User: How does this starting minibinder sit on its target, a MarR family transcriptional regulator?

Target: MQVELSRGLKLSAVLREYIPDSTPNGFAIFMVVAQREGLAAGDLVDALDMPKSTISRNLKKLSDRFSPRQEGLDLIRLEHDNADYRVRRAFLTKRGKEFLAAITCALS

Starting design: SSEEEFSEAFRKLVEAAKEGNQKEALKQLRKMLRIAEENGDSSALVYVLVFAGFVLYIFQQGKEKRDPKVEKEIARIGKKALKKLNKMEQ

The two are predicted to dock like this:
Amino acid sequence: MQVELSRGLKLSAVLREYIPDSTPNGFAIFMVVAQREGLAAGDLVDALDMPKSTISRNLKKLSDRFSPRQEGLDLIRLEHDNADYRVRRAFLTKRGKEFLAAITCALS
Amino acid sequence: SSEEEFSEAFRKLVEAAKEGNQKEALKQLRKMLRIAEENGDSSALVYVLVFAGFVLYIFQQGKEKRDPKVEKEIARIGKKALKKLNKMEQ
Repeated sequence: MQVELSRGLKLSAVLREYIPDSTPNGFAIFMVVAQREGLAAGDLVDALDMPKSTISRNLKKLSDRFSPRQEGLDLIRLEHDNADYRVRRAFLTKRGKEFLAAITCALS
Repeated sequence: SSEEEFSEAFRKLVEAAKEGNQKEALKQLRKMLRIAEENGDSSALVYVLVFAGFVLYIFQQGKEKRDPKVEKEIARIGKKALKKLNKMEQ
């Protein structure tokens, strides 16, 4: 009982550090990318049943640059597809992998 | 109480993830979702969403035997929690 309460508090702190101000949508997107790196926005629409505009906005928030004036969380990087330069695919950054490790540590 | 029931399910979920026991993880996630929905508890729904995603990540990294049908069901539990949370946010 007390151990589970402590894990919850540690998890909350990890979430606040790595993915502050994120909606449930942002976290869901991050976790799908963590499970399958290389997905494009259309793949995420299908996986999560989310509008493409919602996917695109959250991918920007999770990347290194949210808008011209605001940096993102740098948990995901977007890379152009070799076959179709208009398609970008999502991968974890070093910080994204650190976030997953921190979750694992909080639950130990 | 429902709080105690949820906490016990969560403890078992963590144990199942450590063991690579996909069927047990699914069982506990279903229980957690049921309790969270019955109580209208958005914090509990966040736990369901987060841990459905996280245990799938763990299972995919592990060397344990994987069952794609069970993994699809775990993903569906997470999607249900996500949809409920979005409705509650208006």

Expert: Mainly through its third and fourth helices. On the third, binder Y47, F51, F54 and Y57 cover a nonpolar surface that includes target L11, L100 and L107. On the fourth, binder L82, L85 and E89 gather around target P24. The structures are computed, and every effect described rests on a prediction model's assessment of the interface, with nothing measured.

User: What does Y57R do?

Expert: It is predicted to be very harmful. Binder Y57 lies against target A34 and L100, and with arginine the model cannot place the binder reliably. A charge probably suits this nonpolar patch poorly.

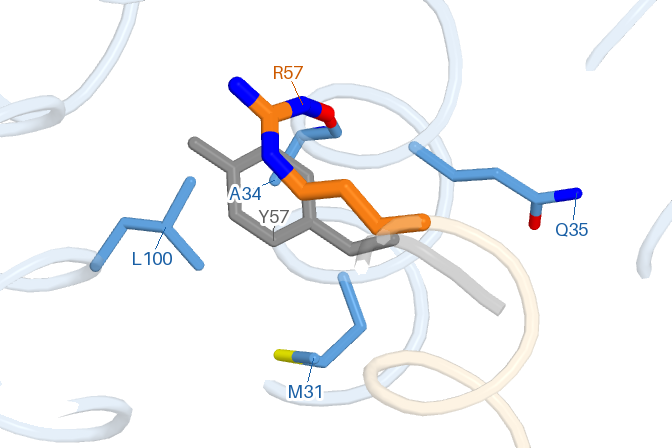
Y57R near target A34 and L100, with the old side chain gray, the new one orange and target residues blue. The close-ups each come from a single predicted structure, whose polar contacts are dashed; the text follows the consensus of the predictions, so the two can differ.

User: And G53I, on the same helix?

Expert: Predicted binding is sharply reduced. The glycine backbone hydrogen-bonds to target Q35, while the isoleucine design has no dependable pose. There may be no room for a branched side chain.

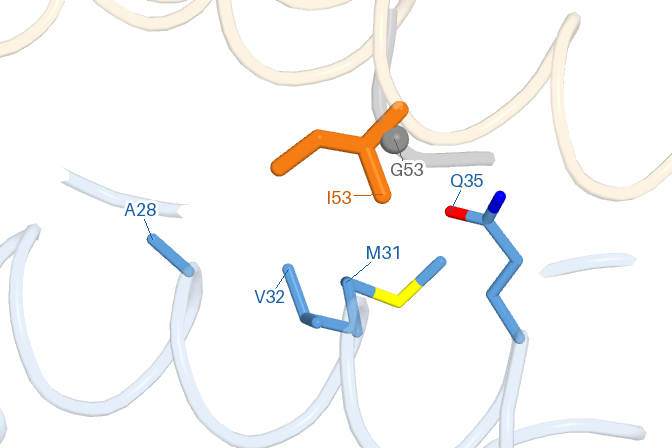
G53I beside target A28, M31, V32 and Q35.

User: What about K79I, on the fourth helix?

Expert: The predicted effect is strongly negative. The lysine only grazes target A47 and L48, yet replacing it leaves the docking uncertain. Such light contacts do not explain the loss.

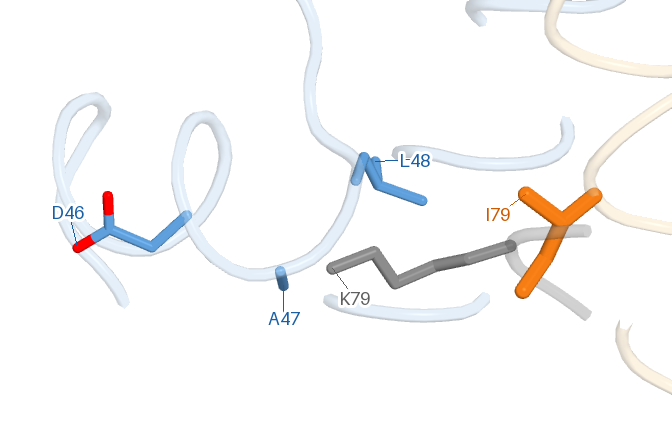
K79I with target D46, A47 and L48.

User: How does K18L fare on the first helix?

Expert: This design is much less likely to bind, by the model. Binder K18 sits near target R7, so removing a like charge might seem useful, but no convincing complex forms. The reason is unclear.

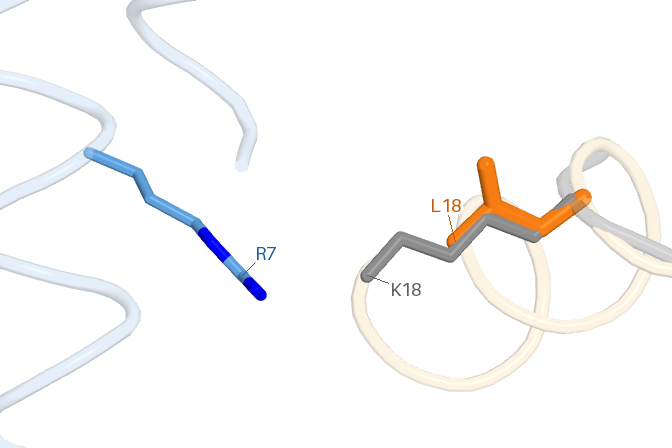
K18L, overlaid on the earlier pose, near target R7.

User: And A75K?

Expert: It is predicted to be very harmful, so the start remains the running best. This fourth-helix alanine has no consistent target contact, and lysine leaves the binder's placement unresolved. Added bulk or charge could be responsible.

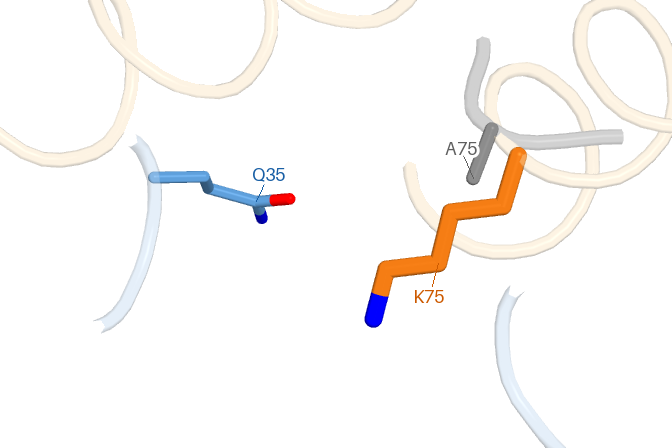
A75K near target Q35.

User: What happens with F54Y/R66L?

Expert: Predicted binding is greatly improved, making this the running best. Binder F54 touches target M31, L100, I103, T104 and L107. Tyrosine keeps I103, T104 and L107 and adds a hydrogen bond to T104. In a binder loop, L66 brushes target Q35, where arginine has no stable contact. Binder V14 also reaches target L107, and binder E71 replaces G53 as the hydrogen-bond partner of target Q35. Neither substitution can be credited alone.

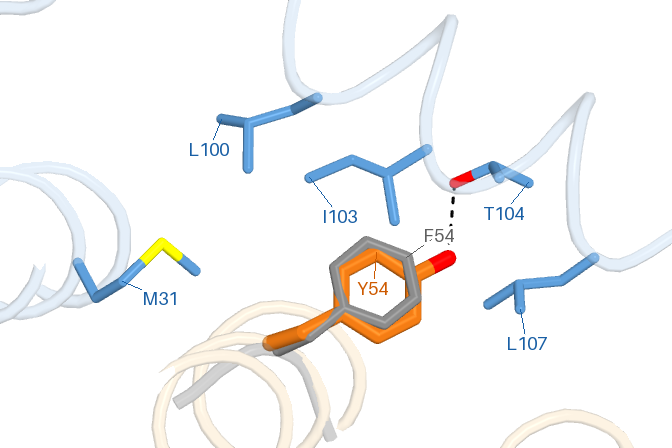
F54Y among target M31, L100, I103, T104 and L107.

User: From there, what does Y54F/N86M do?

Expert: The predicted effect is strongly negative, and no reliable pose remains. In the running best, binder Y54 hydrogen-bonds to target T104, and binder N86 to target N25. Losing either polar group, or both, could explain it.

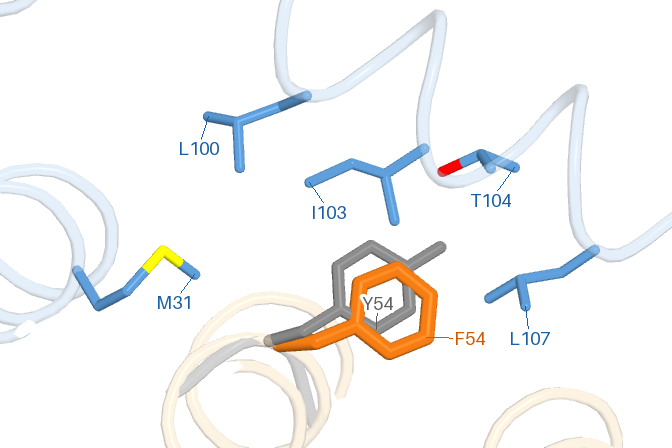
Y54F, overlaid on the earlier pose, near target I103, T104 and L107.

User: What about F51L?

Expert: It is predicted to be helpful and joins the running best. The phenylalanine rests against target L11, I103 and L107, whereas leucine only skims L11 and L107. Meanwhile, binder F10 and V14 meet target R7, and binder K18 meets target S108. The smaller side chain may let the first helix settle closer.

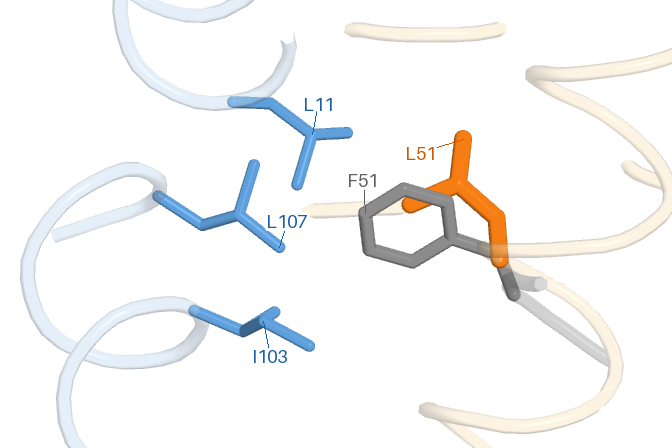
F51L with target L11, I103 and L107.

User: And L56Y, on the third helix?

Expert: Predicted binding is greatly reduced. Tyrosine touches target Q35 more fully than leucine does, but binder Q60 loses that residue, binder V50 loses target L15, and binder Y54 loses its hydrogen bond to target T104. The ring may push the helix out of position.

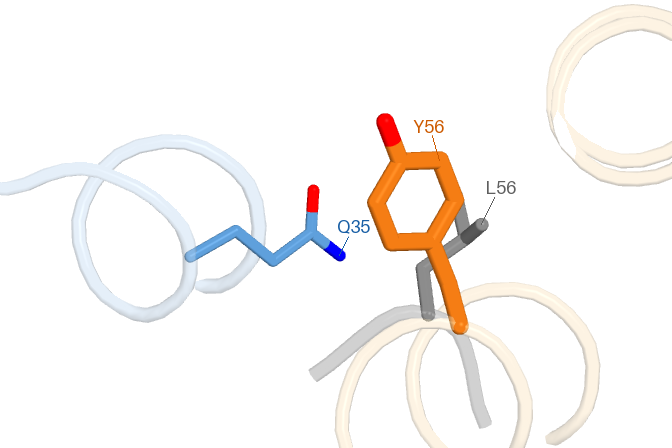
L56Y beside target Q35.

User: How does Y54I fare?

Expert: The design is less likely to bind, by the model. Isoleucine keeps target I103 and reaches M31, but gives up L107 and the T104 hydrogen bond. Binder Y47 also loses its hydrogen bond to target G8 and its contact with L11. Tyrosine's reach and hydroxyl probably fit better.

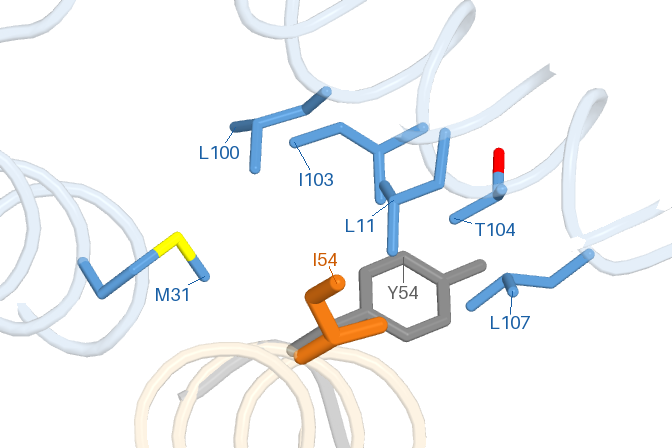
Y54I among target M31, I103, T104 and L107.

User: What does Y47F do?

Expert: The predicted effect is positive, and this becomes the running best. Removing the hydroxyl sacrifices hydrogen bonds to target S12 and the G8 backbone, but the ring stays against target G8 and L11. Binder V46 gains target F27, while binder K18 leaves target S108. The ring seems to be what matters here.

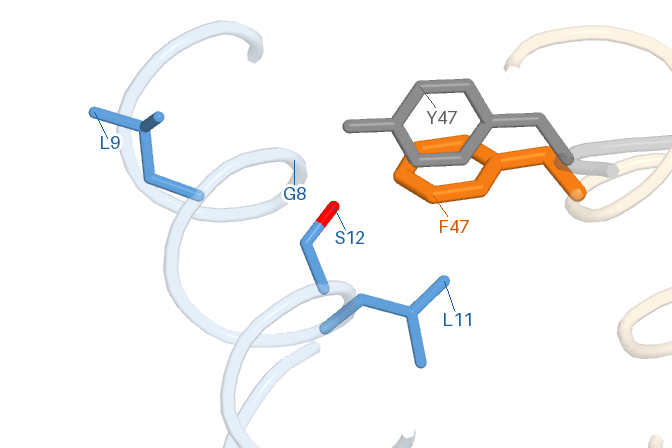
Y47F with target G8, L11 and S12.

User: And L51V/L56N?

Expert: The pair is predicted to be very harmful. In the running best, binder L51 contacts target L11 and binder L56 contacts target Q35. Valine makes no lasting contact, and asparagine only grazes Q35. Binder F10 also loses target R7 and G8. Shorter reach or added polarity may be the cause, but their effects cannot be separated.

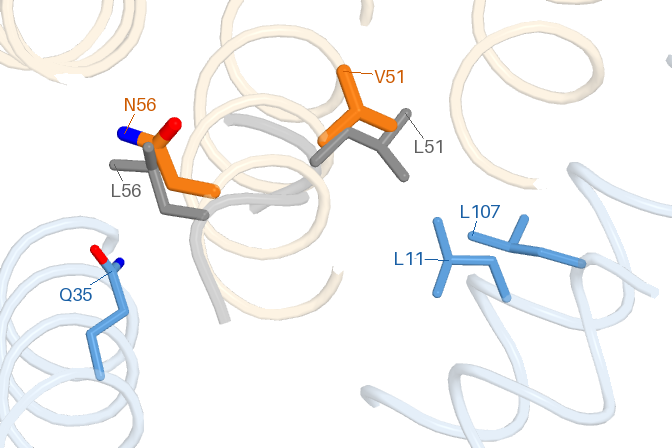
L51V/L56N with target L11, Q35 and L107.

User: What does Y54I do now that binder F47 is present?

Expert: Predicted binding is sharply reduced. Isoleucine touches target L11, I103 and L107, but the T104 hydrogen bond again disappears. Binder V14 loses target L107 and binder V46 loses target F27. Gains elsewhere, including a salt bridge from binder K83 to target D49, apparently do not compensate.

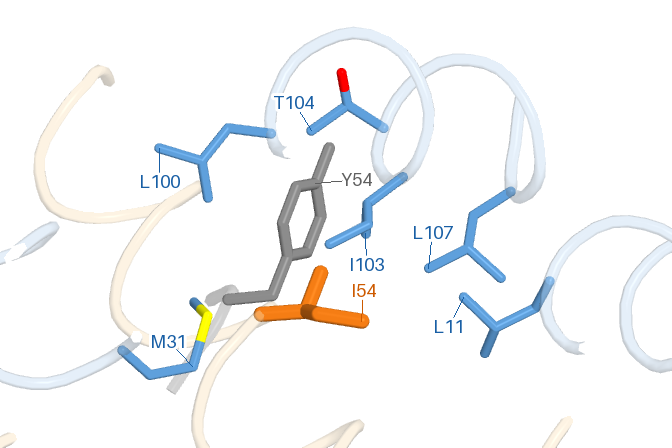
Y54I among target L11, I103, T104 and L107.

User: What about L82H?

Expert: The predicted effect is negative. Histidine keeps leucine's contacts with target P24, N25, A28 and M50 and adds a hydrogen bond to N25, while binder E71 loses its bond to target Q35. This largely nonpolar pocket may disfavor a polar ring.

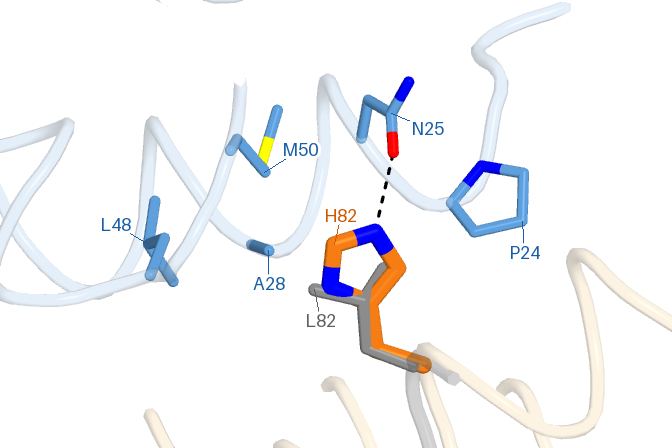
L82H among target P24, N25, A28 and M50.

User: And L49V, on the third helix?

Expert: It is predicted to be harmless, but with no clear gain it is not carried forward. Leucine touches target P24 and A28, whereas valine keeps only A28, and binder L82 loses target M50. A smaller nonpolar residue seems sufficient.

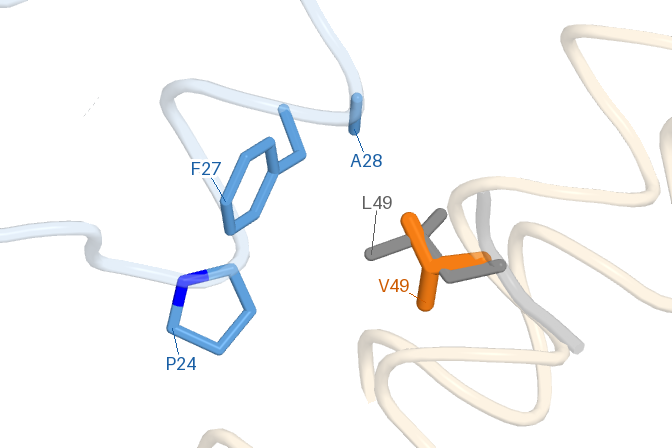
L49V near target P24, F27 and A28.

User: How does L49H compare with the running best?

Expert: It is far less likely to bind, by the model. Histidine retains target P24 and A28 and hydrogen-bonds to the P24 backbone, but binder F10, V46 and L51 lose target G8, F27 and L11, respectively. Accommodating a polar ring may shift the wider interface.

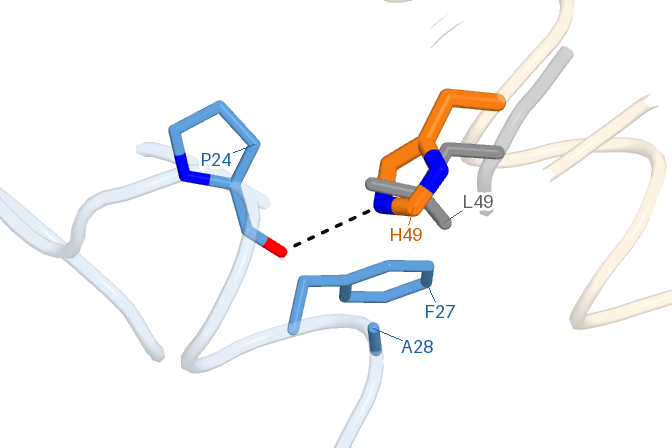
L49H near target P24, F27 and A28.

User: Which design is best overall, and what does this target want?

Expert: The Y47F/F51L/F54Y/R66L design ranks best, with a confidently modelled interface and greatly improved predicted binding over the start.

Its sequence: SSEEEFSEAFRKLVEAAKEGNQKEALKQLRKMLRIAEENGDSSALVFVLVLAGYVLYIFQQGKEKLDPKVEKEIARIGKKALKKLNKMEQ

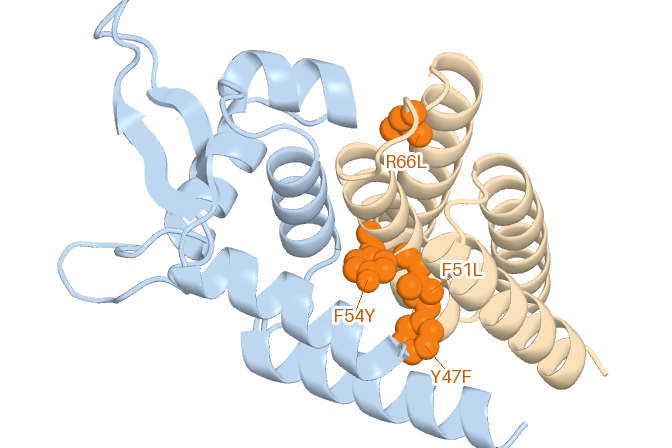
The final complex, with the target pale blue, the binder pale orange and side chains that differ from the start as orange spheres.

The predictions favor a largely nonpolar face on the binder's third helix: phenylalanine at 47 and leucine at 51 against target L11, leucine or valine at 49 against target A28, and tyrosine at 57 against target A34 and L100. At binder position 54 they favor tyrosine, which combines nonpolar contact with a hydrogen bond to target T104. On the fourth helix, binder L82 suits the pocket around target P24, with binder N86 bonding to target N25.

They also favor keeping binder G53 and A75 small and retaining K18, L56 and K79. They disfavor arginine at 57, isoleucine at 54, tyrosine at 56, and histidine at 49 or 82, where even a new hydrogen bond comes with reduced predicted binding.